# Fitting a minibinder to the helices and hairpin of a drug:proton antiporter

The surface in question belongs to a Pseudomonadota protein annotated as a drug:proton antiporter, and the sequence here may be just one domain. A short helical stretch lies beside a hairpin-like pair of strands, presenting prolines, other nonpolar side chains and a few polar and basic groups.

Target sequence: MMKIATPHGAIASVRRGVPKASREDSIMEWHCCEFEHLSAVDLYAILRARNAVLVVEGAHTHLDIDGKDAGALHVYASVRDSDTTEVAAYARILPGDDVDPDVVIDKVLTSESCRDDDTLERLIGRALTAAQAAWPDTAVRTHVPAPRQAFYKRFGFRKAYGPYLEQGAPFVGLVRPADRADGALRHLLSRAVSLSRNDDTRADGRAHTRLPADTGENR

The starting binder has 69 residues: MKIIVSYNPKDDLWHLEFFLRGDEIAQVFIYRNLQGELKYWVVYGGENSETFSKQEDAIAKVREVIAAN

All effects described here are judged at the interfaces of computed structures, so neither structures nor outcomes are measured. Each candidate is made from the current lead, the best design so far, and compared with it.

## The binder's sheet

The first candidate is Leu13→Ala + Arg32→Lys + Leu34→Met + Asn48→Tyr, in the binder's second strand, third strand, a loop and fifth strand, respectively. The starting design has no reliable placement on the target, so the old residues have no contacts to assign. The predicted effect is negative. The placement remains uncertain, leaving no structural explanation.

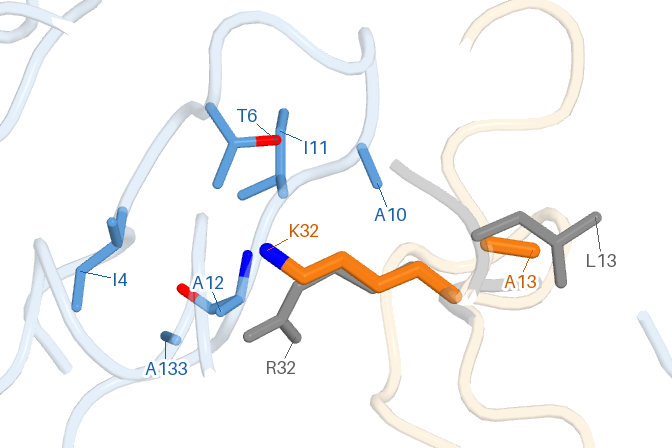
Arg32→Lys and Leu13→Ala with target Ile4, Thr6, Ile11 and Ala133, showing old side chains in gray, new ones in orange and target residues in blue. These views use one predicted model apiece and draw its polar contacts as dashes; the text goes by what most predictions agree on, which may be fewer bonds.

Tyr31→Phe removes a hydroxyl from the third strand, again with no known contacts to start from. Here the predicted effect is positive, and this becomes the current lead. The binder now takes a defined position, with Phe31 against target Leu165, Gly168 and Pro170. A flat ring plausibly suits this shallow, largely nonpolar patch, although the contacts do not explain why losing the hydroxyl helps in this background.

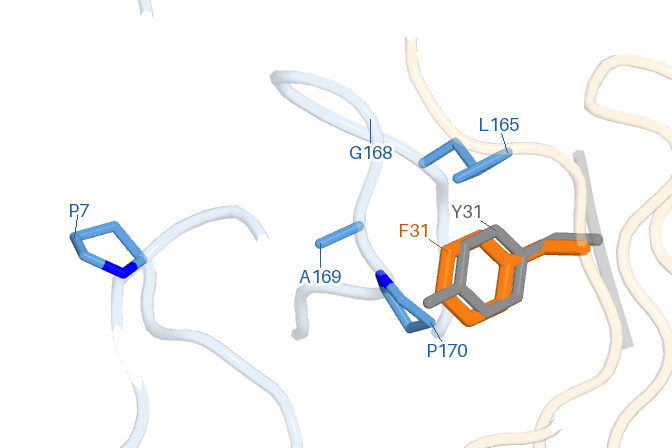
Tyr31→Phe with target Leu165, Gly168, Ala169 and Pro170.

## The target's prolines and hairpin turn

Phe29→Leu alters the neighbouring ring on the third strand, which rests against target Ala146, Pro163 and Pro170. The predicted effect is negative. The binder can no longer be placed with confidence. Leucine is still hydrophobic, so the ring's shape probably matters: aromatic faces stack well against prolines.

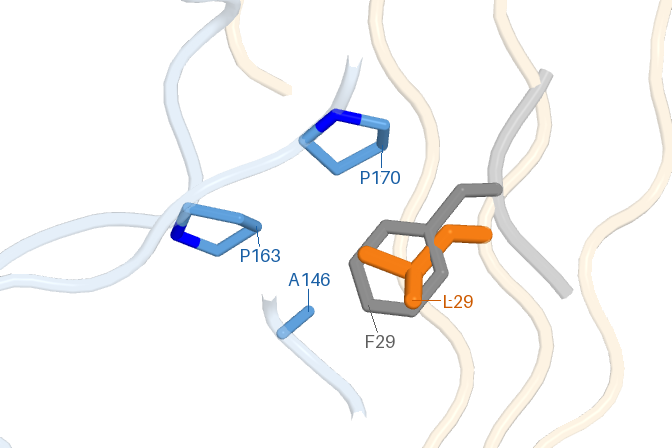
Phe29→Leu with target Ala146, Pro163 and Pro170.

Phe29→Val offers the same alanine and prolines a short, branched side chain. This has a strongly negative predicted effect, and no dependable pose emerges. Valine suits strands, but presumably falls even further short of the target than leucine does.

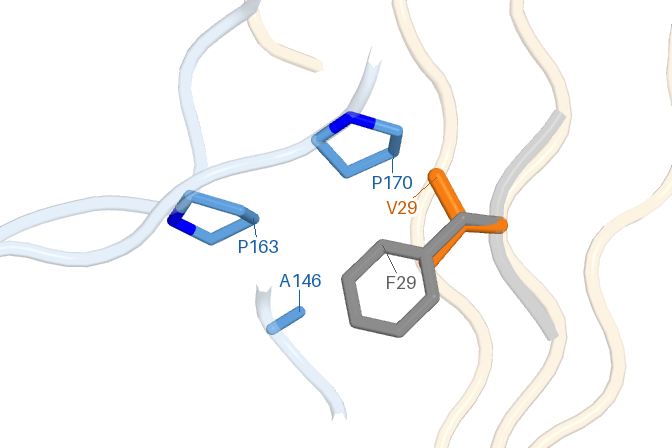
Phe29→Val beside target Ala146, Pro163 and Pro170.

Leu34→Tyr enlarges a binder loop residue that lies against Gln167 and Gly168 in the target's turn. The predicted effect comes out negative, with the docking uncertain. A longer, rigid ring may fit poorly against this turn.

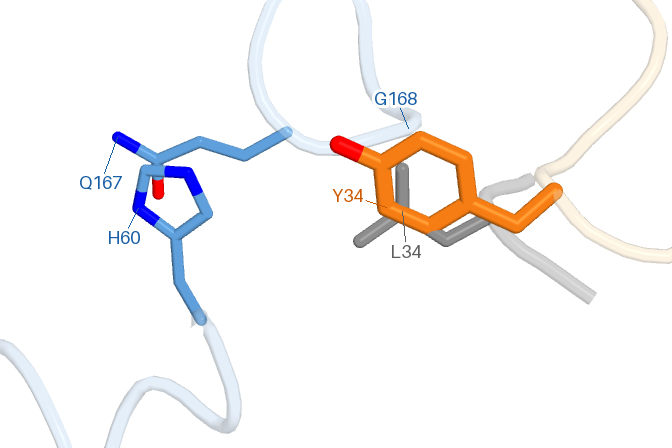
Leu34→Tyr with target His60, Gln167 and Gly168.

Next comes Asn8→Arg + Leu13→Ala + Leu34→Pro + Ser49→Ala. In the current lead, Asn8 hydrogen-bonds to the backbone of target Pro163, Leu13 touches target Pro163 and Tyr164, Leu34 meets the turn, and Ser49 lies on target Pro147. Together their predicted effect is strongly negative. No clear binding mode survives. A lost hydrogen bond, reduced nonpolar contact or a loop constrained by proline could each contribute.

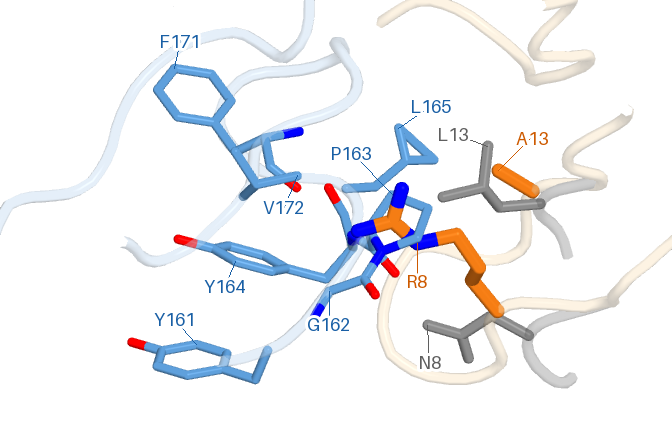
Asn8→Arg and Leu13→Ala with target Tyr161, Pro163, Tyr164 and Leu165.

Phe29→Asp + Phe31→Leu + Leu34→Phe + Asn48→Tyr replaces both rings around target Pro170, the leucine at the turn, and an asparagine with no consistent target contact. The predicted effect is heavily negative, and the pose is unresolved. Putting a charge on a nonpolar patch is a likely cost, though it cannot be separated from the other changes.

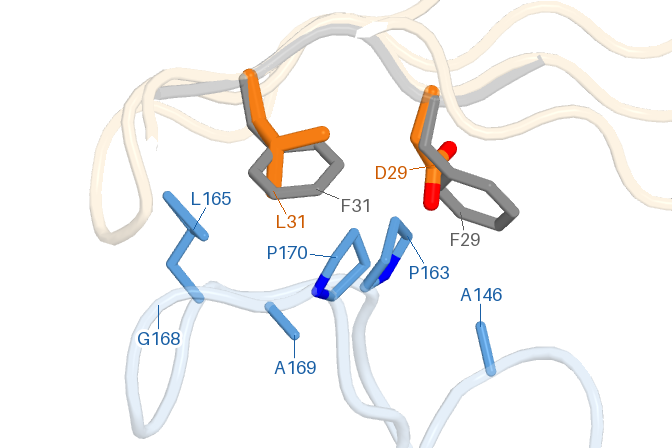
Phe31→Leu and Phe29→Asp with target Ala146, Pro163, Leu165 and Pro170.

Phe29→Gly removes the side chain spanning target Ala146, Pro163 and Pro170. The result is a large negative predicted effect, without a trustworthy placement. Glycine offers nothing to cover the patch and may also loosen the strand.

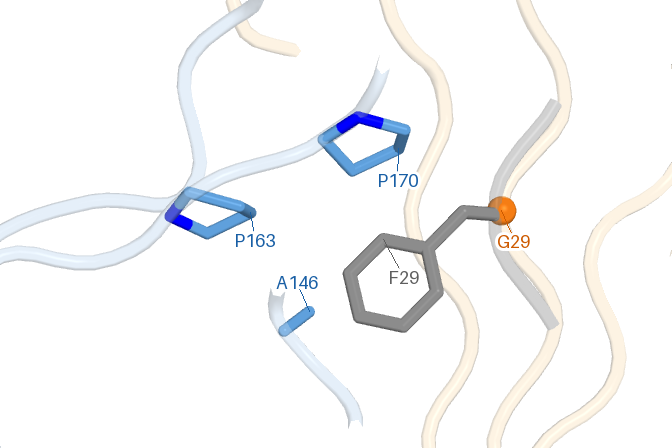
Phe29→Gly with target Ala146, Pro163 and Pro170.

## Around target Leu165 and Pro170

Asp11→Val changes a binder loop residue that both touches target Leu165 and hydrogen-bonds to its backbone. Its predicted effect is strongly negative. The binder's position becomes uncertain, perhaps because valine's side chain cannot supply that bond.

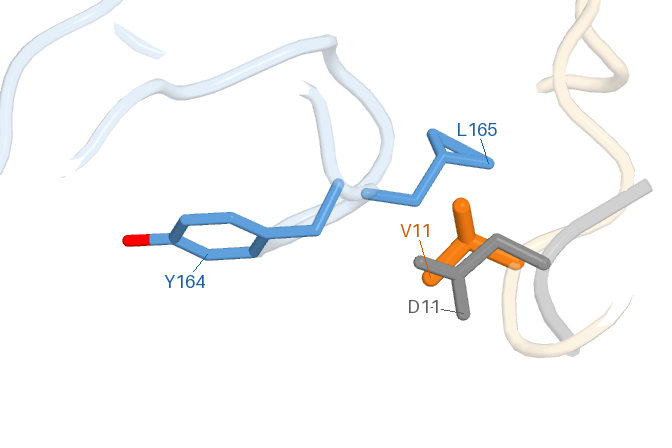
Asp11→Val with target Tyr164 and Leu165.

Phe31→Ile exchanges the ring on target Leu165, Gly168 and Pro170 for a branched aliphatic group. The predicted effect is sharply negative, and the complex loses its defined arrangement. Glycine leaves the target backbone exposed, and a flat ring probably covers it better than isoleucine can.

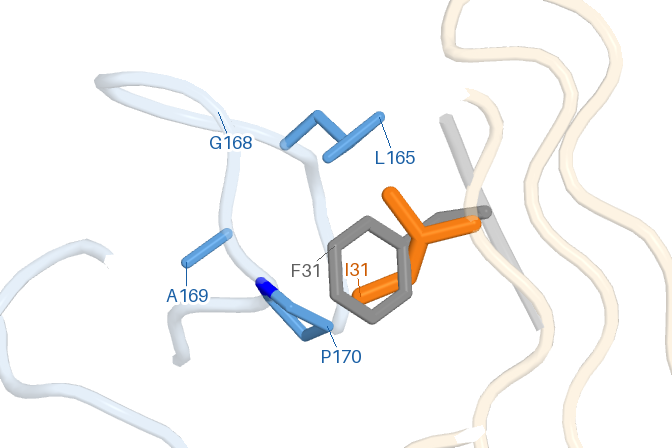
Phe31→Ile with target Leu165, Gly168, Ala169 and Pro170.

Phe31→Met presents an unbranched, flexible side chain to that same patch. Again the predicted effect is strongly negative, with no convincing pose. Taken with isoleucine, this suggests that hydrophobicity alone is insufficient at position 31.

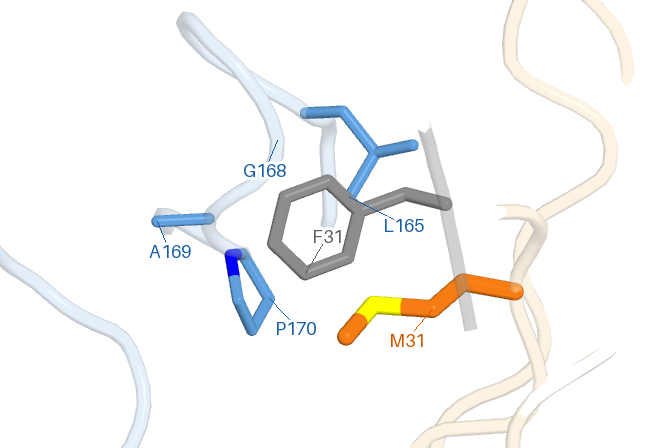
Phe31→Met beside target Leu165, Gly168, Ala169 and Pro170.

Asp11→Trp puts a large aromatic group in place of the carboxylate at the backbone of target Leu165. A large negative predicted effect follows, and the binder cannot be located reliably. Since both a small and a large hydrophobic residue fare badly, the position seems to call for a compact hydrogen-bond acceptor.

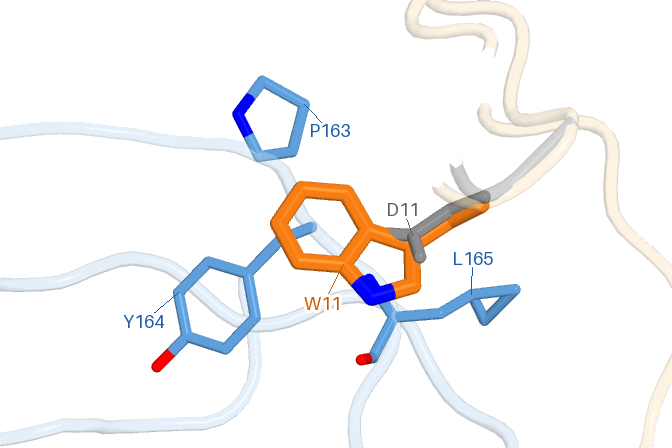
Asp11→Trp with target Pro163, Tyr164 and Leu165.

Phe29→Glu swaps the ring on target Ala146, Pro163 and Pro170 for an acid. The predicted effect is strongly negative, leaving the docking undefined. None of those target side chains can pair with a carboxylate, so burying one would probably cost hydration for little return.

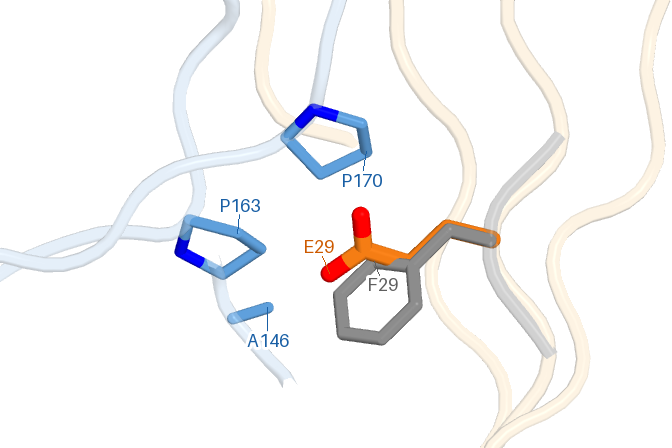
Phe29→Glu with target Ala146, Pro163 and Pro170.

## The helical side, around target Pro147

Trp41→Leu shrinks a residue of the binder's fourth strand that contacts target Pro147 and Pro170. The predicted effect is strongly positive, and this candidate, which keeps Phe31, becomes the current lead. Leu41 touches the same prolines, so the contacts alone do not explain the gain. Possibly the smaller side chain lets the sheet settle more comfortably.

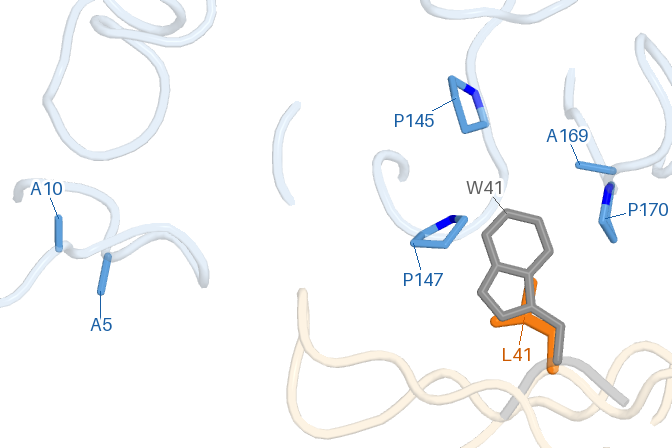
Trp41→Leu with target Pro145, Pro147, Ala169 and Pro170.

Leu13→Ala + Phe29→Asp + Val43→Tyr + Glu47→Gln reaches across the interface. Leu13 now touches target Pro163, Tyr164 and Leu165, Phe29 holds its usual patch, and Val43 meets target Pro147. Glu47 lies against target Ala150 and Phe151 and forms a salt bridge with target Arg154. The combined predicted effect is strongly negative, with no credible pose. Altered packing and loss of the charge pair are plausible causes, but no single change can be blamed.

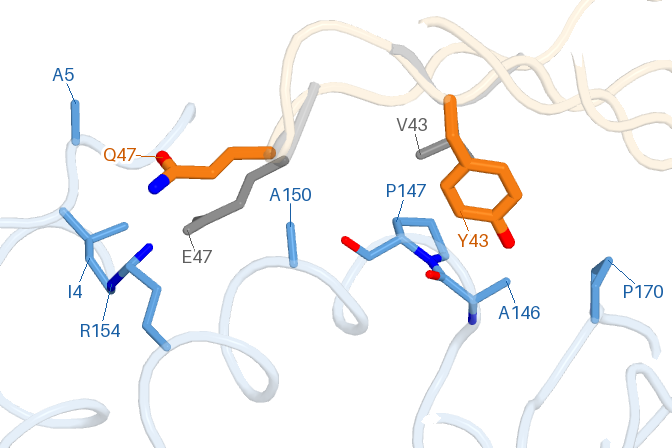
Glu47→Gln and Val43→Tyr with target Pro147, Ala150 and Arg154.

Thr51→Val replaces a hydroxyl with a methyl at a fifth-strand position that has no regular contact with the target. The predicted effect is essentially neutral, and the change is not kept. Val51 likewise stays out of the interface. Binder Glu47 gains a salt bridge to target Arg148, without evident benefit, perhaps because water competes for exposed charges.

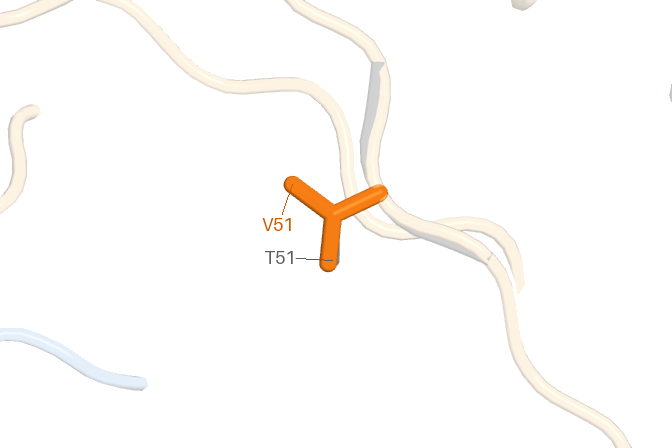
Thr51→Val, with no target residue near enough to be drawn.

Val43→Gly removes a fourth-strand side chain that sits on target Pro147. This time the predicted effect is strongly negative. Gly43 makes no lasting contact, and binder Glu47 also loses its packing against target Ala150. Valine may therefore both cover the proline and brace the nearby loop.

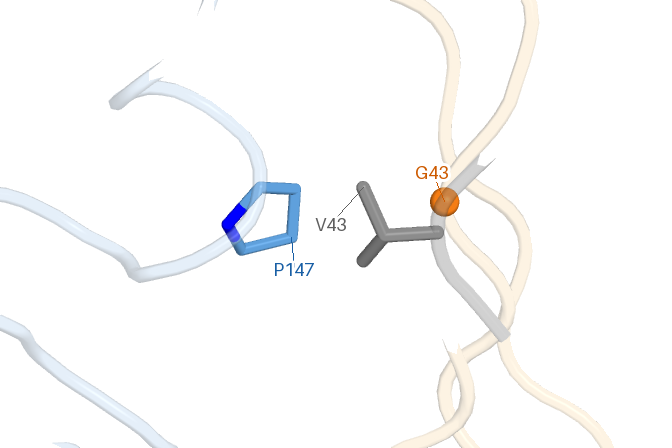
Val43→Gly with target Pro147.

## The hairpin face and the surrounding scaffold

Lys2→Arg + Phe31→Tyr + Leu38→Val + Gln55→Leu restores the hydroxyl to the ring on target Leu165, Gly168 and Pro170. The other positions, in the binder's first strand, fourth strand and helix, have no persistent target contacts. The predicted effect is positive, and all four changes are kept. Tyr31 retains the ring's contacts and adds target Ala169, while the other three still lack steady partners. Tyrosine is thus acceptable in this background, possibly because Leu41 alters the fit, but the gain cannot be assigned to any one change.

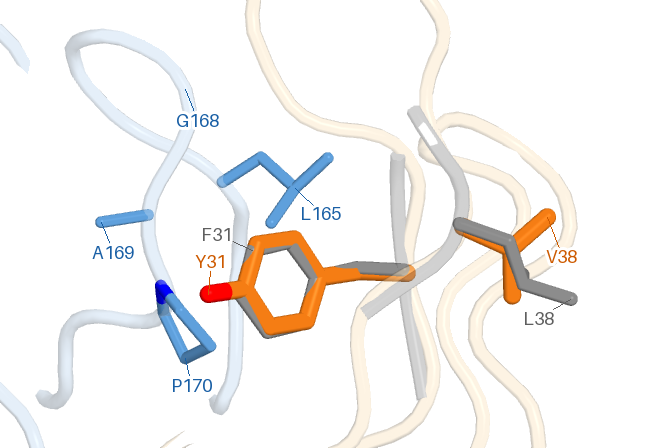
Phe31→Tyr and Leu38→Val with target Leu165, Gly168, Ala169 and Pro170.

## The interface as a whole

That candidate is the best design overall: MRIIVSYNPKDDLWHLEFFLRGDEIAQVFIYRNLQGEVKYLVVYGGENSETFSKLEDAIAKVREVIAAN

It differs from the start by Lys2→Arg + Leu38→Val + Trp41→Leu + Gln55→Leu, position 31 having returned to tyrosine. Its modelled interface is confident, and the net predicted effect is strongly positive.

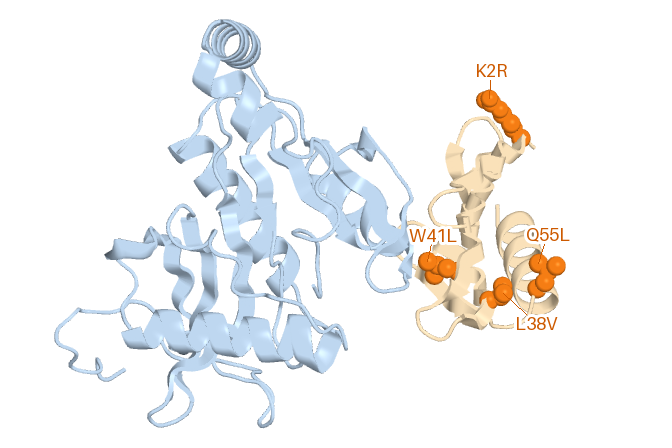
The final complex, with the target pale blue, the binder pale orange and side chains that differ from the start as orange spheres.

The predictions favor a sheet that lays well-fitted nonpolar side chains over the target's prolines. Binder position 29 prefers phenylalanine against target Ala146, Pro163 and Pro170. Position 31 prefers an aromatic ring over target Leu165, Gly168 and Pro170, either phenylalanine or tyrosine depending on background. Around target Pro147, moderate aliphatic residues do best, with leucine at binder position 41 and valine at 43. Binder Leu34 covers the turn.

Polar contacts border this core. Binder Asp11 bonds to the backbone of target Leu165, and neither replacement is tolerated. The model also keeps binder Asn8 bonded to the backbone of target Pro163, Leu13 and His15 against that proline, Ser49 on target Pro147, and Glu47 paired with target Arg154, though none of these is tested alone.

The predictions argue against acidic or smaller residues at binder position 29, nonaromatic ones at 31, hydrophobic ones at 11, tyrosine at 34, the bulk of tryptophan at 41, and glycine at 43.